Student: What is the target?

Tutor: It is a nuclear transport factor 2 family protein from Bacteroidota, possibly a single domain of it.

Student: We start with a minibinder against it.

Target: MYNYLVKKLIKKSFGLVNERRFKELLESAVPNVRHSFAGDHSLGGTRNDRGAFQAWLERLSRVMPKLFIKVNHIVVRGWPGNTLAIVRWTATAILENGDPYLNKGTHFITLKWGKVTEIDVYEDTLAVYNGLEKQFKSGIEEAKAPQIIS

Starting binder: SEVEEKLIELILRFLKEEMGEEEAREMLRRMVEDAEENGEVSLREQAEFLVKLFSEMGNDEAERELEEFLDNN

This is the structural model for those sequences.
């Protein structure tokens, strides 16, 4: 029951990312949400507030405009006051030069009463780095911008 | 506050329907402590989540009454 509800909410959240509905997504996050994305690249680093996290999502959509994230598996542990969700996903895109982009990874999401408090993303960092390099060479300057840190 | 006390009473009533009285009181105690000590999620926000949980459980009365209370207060 509870775990099913959490899985449903998480699937909806990834759907909102795919639809670029970021304001609606952020309603499910606490004001001081922590978001970390692995790797030394423009999408890396750690944000510690909802505004910075939204800015990161908007960057993602600008540097990977055709990105689509598929949720493959969700494991939920805990109780409503302290829940860990582990999400395995794949991501696809067509880059500006026509090359296919493929990534895969895991989200570690901490929730309290349905509000996201922490997100740690461990993705194929080489895939992201190479994809961003190609987007930069195709004219997307933000693909090499400084990390959004807060 | 008087609104918070009424919210607590309403939550307890519907939690008792889904679990035993002892379990419901312990859950509510944890909710209040978490809201007071943690501060990341208020009792109101916890109640908003409970509306979704009662909806998923098919407890239409709990969903409706809790949601109406939150909307009016």
């Amino acid at each position: 029951m509870y775990n099913y509800l959490v899985k449903k909410l998480i699937k909806k959240s990834f759907g909102l990312v795919n639809e670029r509905r970021f304001k609606e997504l952020l309603e499910s996050a606490v004001p001081n949400v922590r978001h970390s994305f692995a790797g030394d690249h423009s999408l890396g680093g750690t944000r510690n507030d909802r505004g910075a996290f939204q800015a990161w999502l908007e960057r993602l959509s600008r540097v990977m405009p055709k990105l689509f994230i598929k949720v493959n598996h969700i494991v939920v542990r805990g109780w409503p006051g302290n829940t860990l969700a582990i999400v395995r996903w794949t991501a696809t895109a067509i880059l500006e030069n026509g090359d296919p982009y493929l990534n895969k990874g895991t989200h570690f999401i901490t929730l309290k009463w349905g509000k996201v408090t922490e997100i740690d993303v461990y993705e194929d960092t080489l895939a992201v780095y190479n994809g961003l390099e190609k987007q930069f060479k195709s004219g997307i300057e933000e693909a090499k911008a400084p990390q959004i840190i807060s | 506050s008087e609104v918070e006390e009424k919210l607590i009473e309403l939550i307890l009533r519907f939690l008792k329907e889904e679990m035993g009285e002892e379990e419901a009181r312990e859950m509510l105690r944890r909710m209040v402590e978490d809201a007071e000590e943690n501060g990341e999620v208020s009792l109101r926000e916890q109640a908003e989540f409970l509306v979704k949980l009662f909806s998923e459980m098919g407890n239409d009365e709990a969903e409706r009454e809790l949601e109406e209370f939150l909307d009016n207060n």

Where is the site?

Tutor: It spans the target's N-terminal helix, including Tyr2, Tyr4, Leu5 and Lys8, loops around Asn32, Trp79 and Trp113, and the strand residues Lys112 and Lys115. All structures and binding effects here are model predictions, not experimental findings.

Student: Each step alters the best design so far, the parent. The binder's Ala47, in helix 3, makes no steady target contact. Is Ala47→Gly tolerated?

Tutor: Yes, predicted affinity is essentially unchanged. Glycine makes no contact either, and the parent stays.

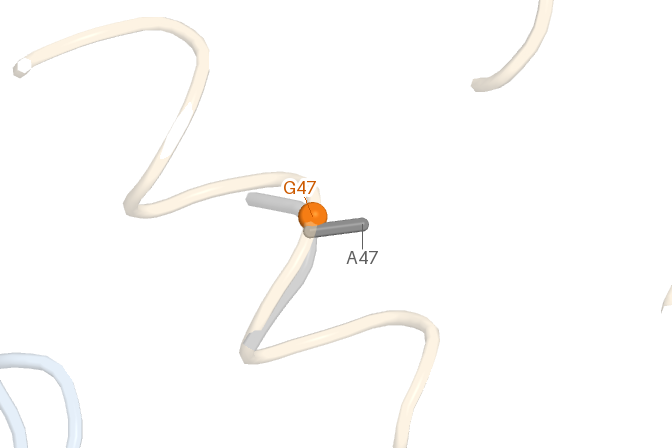
Ala47→Gly, with no target residue close enough to draw; close-ups show the old side chain in gray, the new in orange and target residues in blue. Each close-up shows one of several predicted models, with close polar atoms joined by dashes; the text goes by what most predictions agree on, which may be fewer bonds.

Student: Phe49, in the same helix, rests against the target's Tyr2, Leu5, Trp113 and Gly114. Does Phe49→Asp enhance affinity?

Tutor: No, predicted affinity falls sharply, and the binder has no reliable placement. A small, charged group probably cannot replace a ring in such nonpolar surroundings.

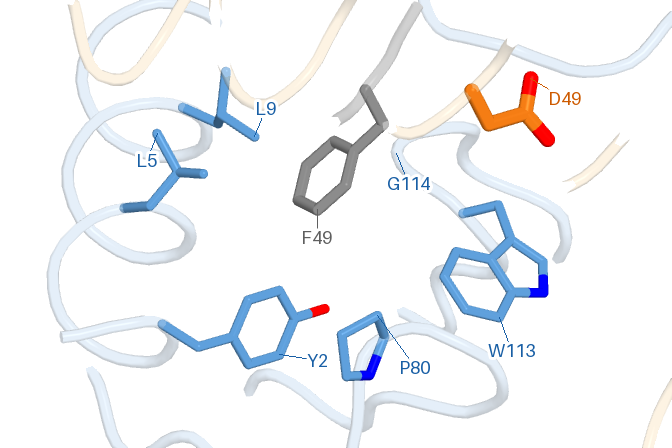
Phe49→Asp, with the target's Tyr2, Leu5, Trp113 and Gly114.

Student: Glu45, also in helix 3, touches the target's Lys115. Does the binder attach better after Glu45→Asp?

Tutor: No, it is modelled to attach about as before. Aspartate keeps the charge and still reaches Lys115, so the shorter length seems unimportant. Glutamate stays.

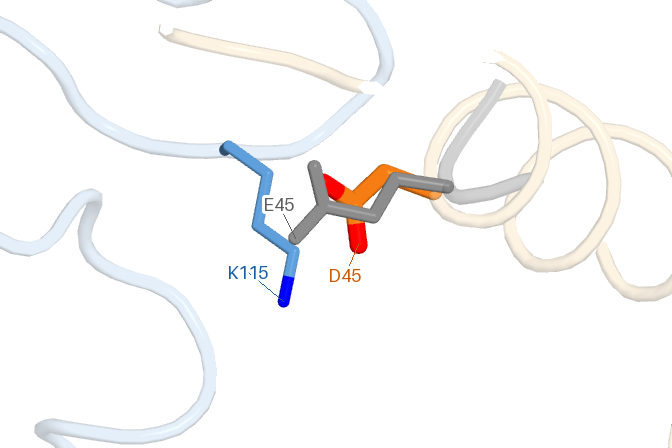
Glu45→Asp, with the target's Lys115.

Student: Glu40, in the binder's loop, lies against the target's Lys112. Is Glu40→Gln tolerated?

Tutor: Yes, and predicted affinity even improves, making this the new parent. Glutamine trades Lys112 for a hydrogen bond to the target's Asn32 and contact with its Thr117, while the binder's Leu53 picks up Tyr2. An amide can both donate and accept hydrogen bonds, which may suit Asn32.

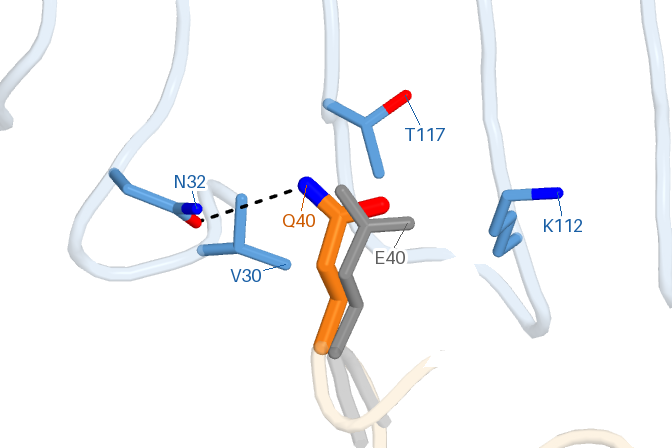
Glu40→Gln, with the target's Asn32, Lys112 and Thr117.

Student: Leu53, in helix 3, now meets the target's Tyr2 and Leu5. Does Leu53→Val enhance affinity?

Tutor: No, computed affinity is diminished. Valine keeps Leu5 but loses Tyr2, although the binder's Phe49 gains the target's Leu9. Valine is probably too short, and it also favors helices less than leucine does.

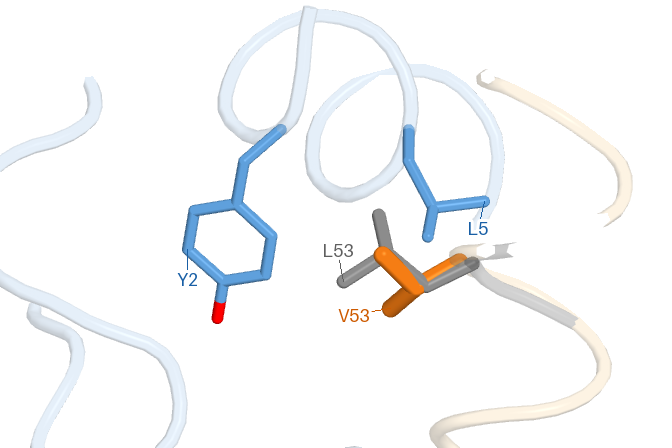
Leu53→Val, with the target's Tyr2 and Leu5.

Student: Phe49 still touches the target's Tyr2, Leu5, Trp113 and Gly114. Does the binder attach better after Phe49→Arg?

Tutor: No, it is predicted to attach far less well, with no dependable binding position. Arginine has bulk, but burying its charge here is probably costly.

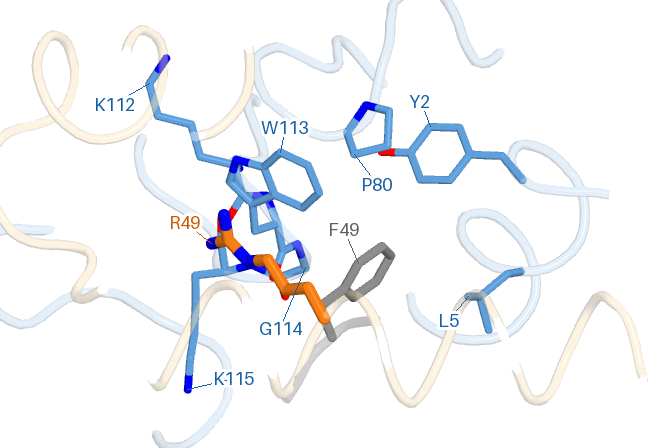
Phe49→Arg laid onto the parent's pose, with the target's Tyr2, Leu5, Trp113 and Gly114.

Student: Arg30, in helix 2, leans on the target's Trp79. Is Arg30→Ile tolerated?

Tutor: Yes, with modelled affinity about the same. Isoleucine still touches Trp79, suggesting that the charge is dispensable. The binder's Met27 gains Trp79 and Trp113, while its Val41 loses Trp113. The parent keeps arginine.

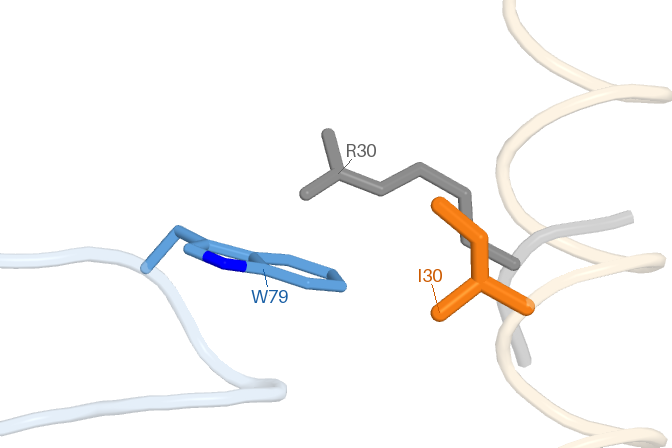
Arg30→Ile, with the target's Trp79.

Student: Gln46, in helix 3, contacts the target's Trp113. Does Gln46→Ile enhance affinity?

Tutor: Yes, predicted affinity is enhanced, and the substitution is carried forward. Isoleucine touches the same tryptophan, and hydrocarbon likely suits that ring better than an amide does. Other changes may contribute: the binder's Asp34 forms a salt bridge with the target's Lys112 and Gln40 reaches the target's Val30, although Val41 loses Lys112 and Trp113.

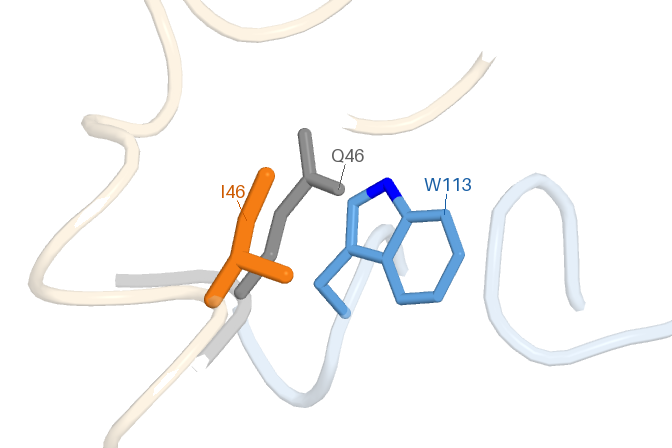
Gln46→Ile, with the target's Trp113.

Student: In this parent, Phe49 again meets the target's Tyr2, Leu5, Trp113 and Gly114. Does the binder attach better after Phe49→Leu?

Tutor: No, it is expected to attach less well. Leucine holds Trp113 and Gly114 but loses Tyr2 and Leu5. The binder's Val41 regains Lys112, while Asp34 loses its salt bridge. Being nonpolar is apparently insufficient without the ring's reach toward the target's helix.

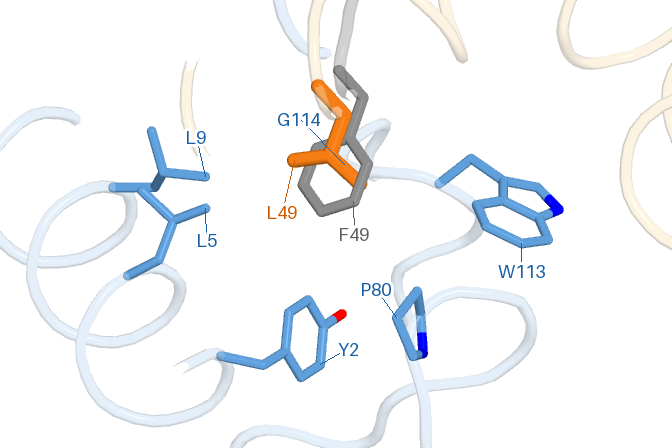
Phe49→Leu, with the target's Tyr2, Leu5, Trp113 and Gly114.

Student: The binder's loop residue Val41 touches the target's Lys115. Is Val41→Ile tolerated?

Tutor: Yes, and computed affinity rises, so this becomes the parent. Isoleucine keeps Lys115 and also reaches Trp113, plausibly thanks to its extra carbon. Next door, Gln40 gains a hydrogen bond to the backbone of the target's Asn32.

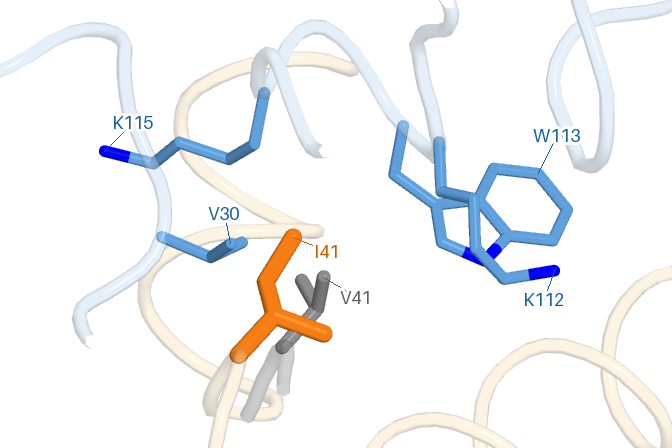
Val41→Ile, with the target's Trp113 and Lys115.

Student: Glu67, in helix 4, has no lasting contact with the target. Does Glu67→Lys enhance affinity?

Tutor: No, predicted affinity is comparable. Lysine also stays clear of the target, which probably explains why reversing the charge matters little. Glutamate remains.

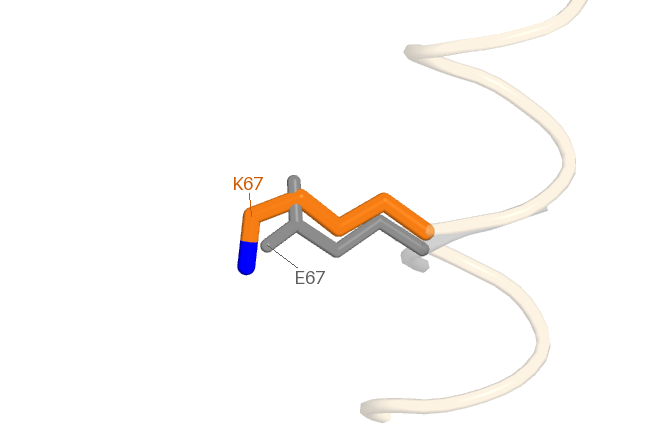
Glu67→Lys, with no target residue close enough to draw.

Student: Phe49 now sits against the target's Tyr2, Pro80, Trp113 and Gly114. Does the binder attach better after Phe49→Ile?

Tutor: No, modelled attachment is far weaker, and no convincing arrangement emerges. Isoleucine lacks the broad, flat ring. It also branches close to the backbone, which may explain why it fares worse than leucine in this helix.

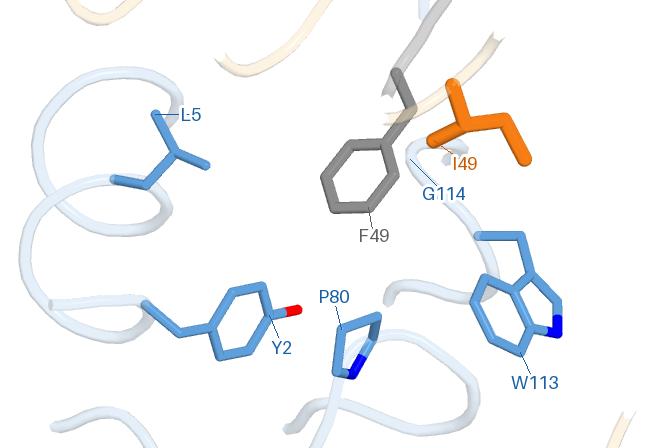
Phe49→Ile, with the target's Tyr2, Pro80, Trp113 and Gly114.

Student: Phe14, in helix 1, makes no steady contact with the target. Is Phe14→Leu tolerated?

Tutor: Yes, predicted affinity hardly moves. Leucine is likewise away from the interface and seems an adequate nonpolar stand-in. The parent is unchanged.

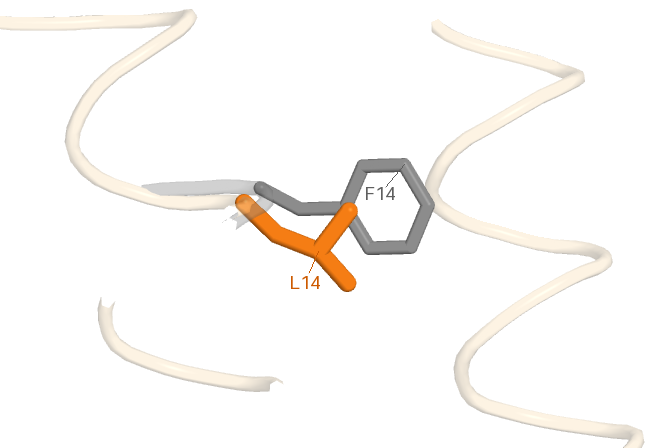
Phe14→Leu, with no target residue close enough to draw.

Student: Met27, in helix 2, nestles against the target's Pro80 and Trp113. Does Met27→Phe enhance affinity?

Tutor: No, computed affinity is greatly diminished. Phenylalanine keeps both contacts and adds Trp79, but the binder loses Asp34's salt bridge to Lys112 and Gln40's bond to the Asn32 backbone. The rigid ring may push the binder out of position where flexible methionine fits.

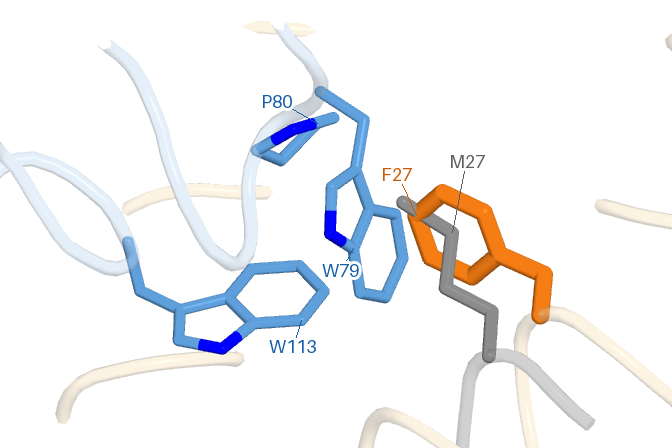
Met27→Phe, with the target's Trp79, Pro80 and Trp113.

Student: Lys52, in helix 3, lies along the target's Leu5. Does the binder attach better after Lys52→Leu?

Tutor: No, it is predicted to attach about as before. Leucine only grazes the target's Leu5 and Leu9, and Gln40 loses its bond to the Asn32 side chain. The charge seems unnecessary, but lysine stays.

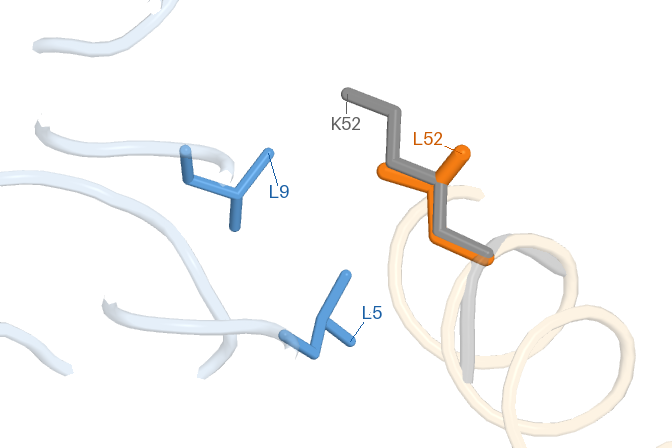
Lys52→Leu, with the target's Leu5 and Leu9.

Student: Glu56, further along helix 3, touches the target's Tyr4 and forms a salt bridge with its Lys8. Is Glu56→Met tolerated?

Tutor: No, much of the predicted affinity is lost. Methionine contacts the target's Met1, Tyr4 and Leu5 but cannot pair with Lys8, and Gln40 loses its bond to the Asn32 backbone. The added nonpolar contact apparently cannot repay those losses.

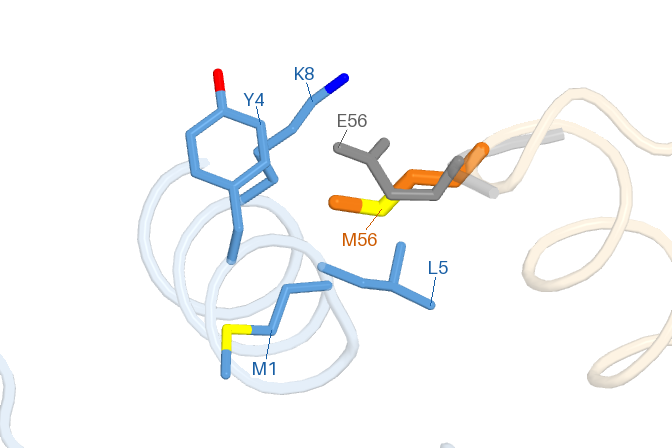
Glu56→Met, with the target's Met1, Tyr4, Leu5 and Lys8.

Student: The parent's Lys52 still rests on the target's Leu5. Does Lys52→Asn enhance affinity?

Tutor: No, modelled affinity is diminished. Asparagine barely brushes Leu5, but leucine's contact is also faint, so contacts alone do not explain the difference. Lysine and leucine both favor helices and offer more hydrocarbon, which may matter.

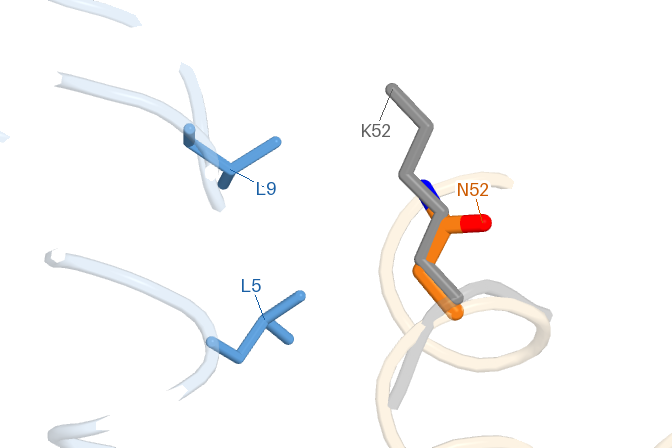
Lys52→Asn, with the target's Leu5 and Leu9.

Student: The binder's Gln40 touches the target's Val30, Pro31 and Asn32, hydrogen bonding to both the backbone and side chain of Asn32. Does the binder attach better after Gln40→Glu?

Tutor: No, it is predicted to attach less well. Glutamate keeps Val30 and the side-chain bond but loses Pro31 and the backbone bond. Its carboxylate cannot donate a hydrogen bond, which may be why glutamine wins in both directions.

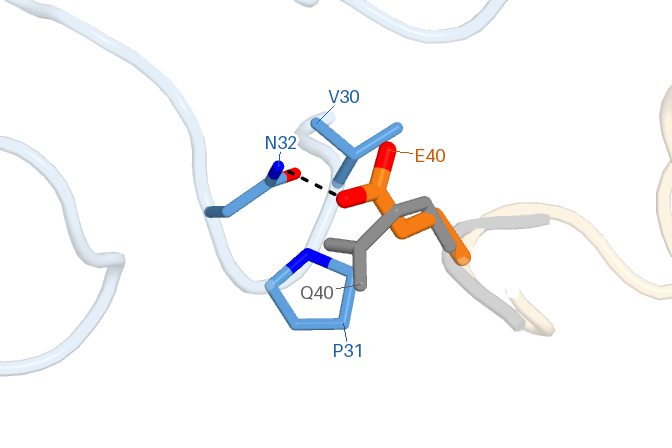
Gln40→Glu, with the target's Val30, Pro31 and Asn32.

Student: Which design is best overall?

Tutor: The one carrying Glu40→Gln/Val41→Ile/Gln46→Ile. It is predicted to bind far better than the starting design, with a confidently modelled interface.

Final binder: SEVEEKLIELILRFLKEEMGEEEAREMLRRMVEDAEENGQISLREIAEFLVKLFSEMGNDEAERELEEFLDNN

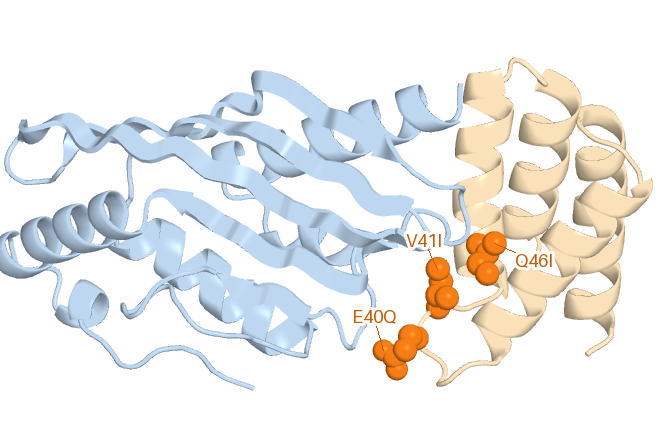
The final complex, with the target in pale blue, the binder in pale orange and side chains that differ from the start as orange spheres.

Student: What does this target want from a binder?

Tutor: The predictions favor a nonpolar cluster around the target's Trp113, supplied by the binder's Met27, Met31, Ile41, Ile46 and Phe49. Position 49 does best with its aromatic ring, which reaches across to the target's Tyr2, and Leu53 helps cover the target's Tyr2 and Leu5.

Around that cluster, they favor matched polar groups: an amide at binder position 40 for Asn32, and an acid at 56 for Lys8. The binder's Asp34 and Glu45 also pair with Lys112 and Lys115, though their need for charge is untested. Positions 14, 30, 45, 47 and 67 accept the substitutions tried, and 52 accepts lysine or leucine.

They disfavor charged or smaller aliphatic side chains at 49, phenylalanine at 27, valine at 53, asparagine at 52, glutamate at 40, and trading the salt bridge at 56 for nonpolar contact.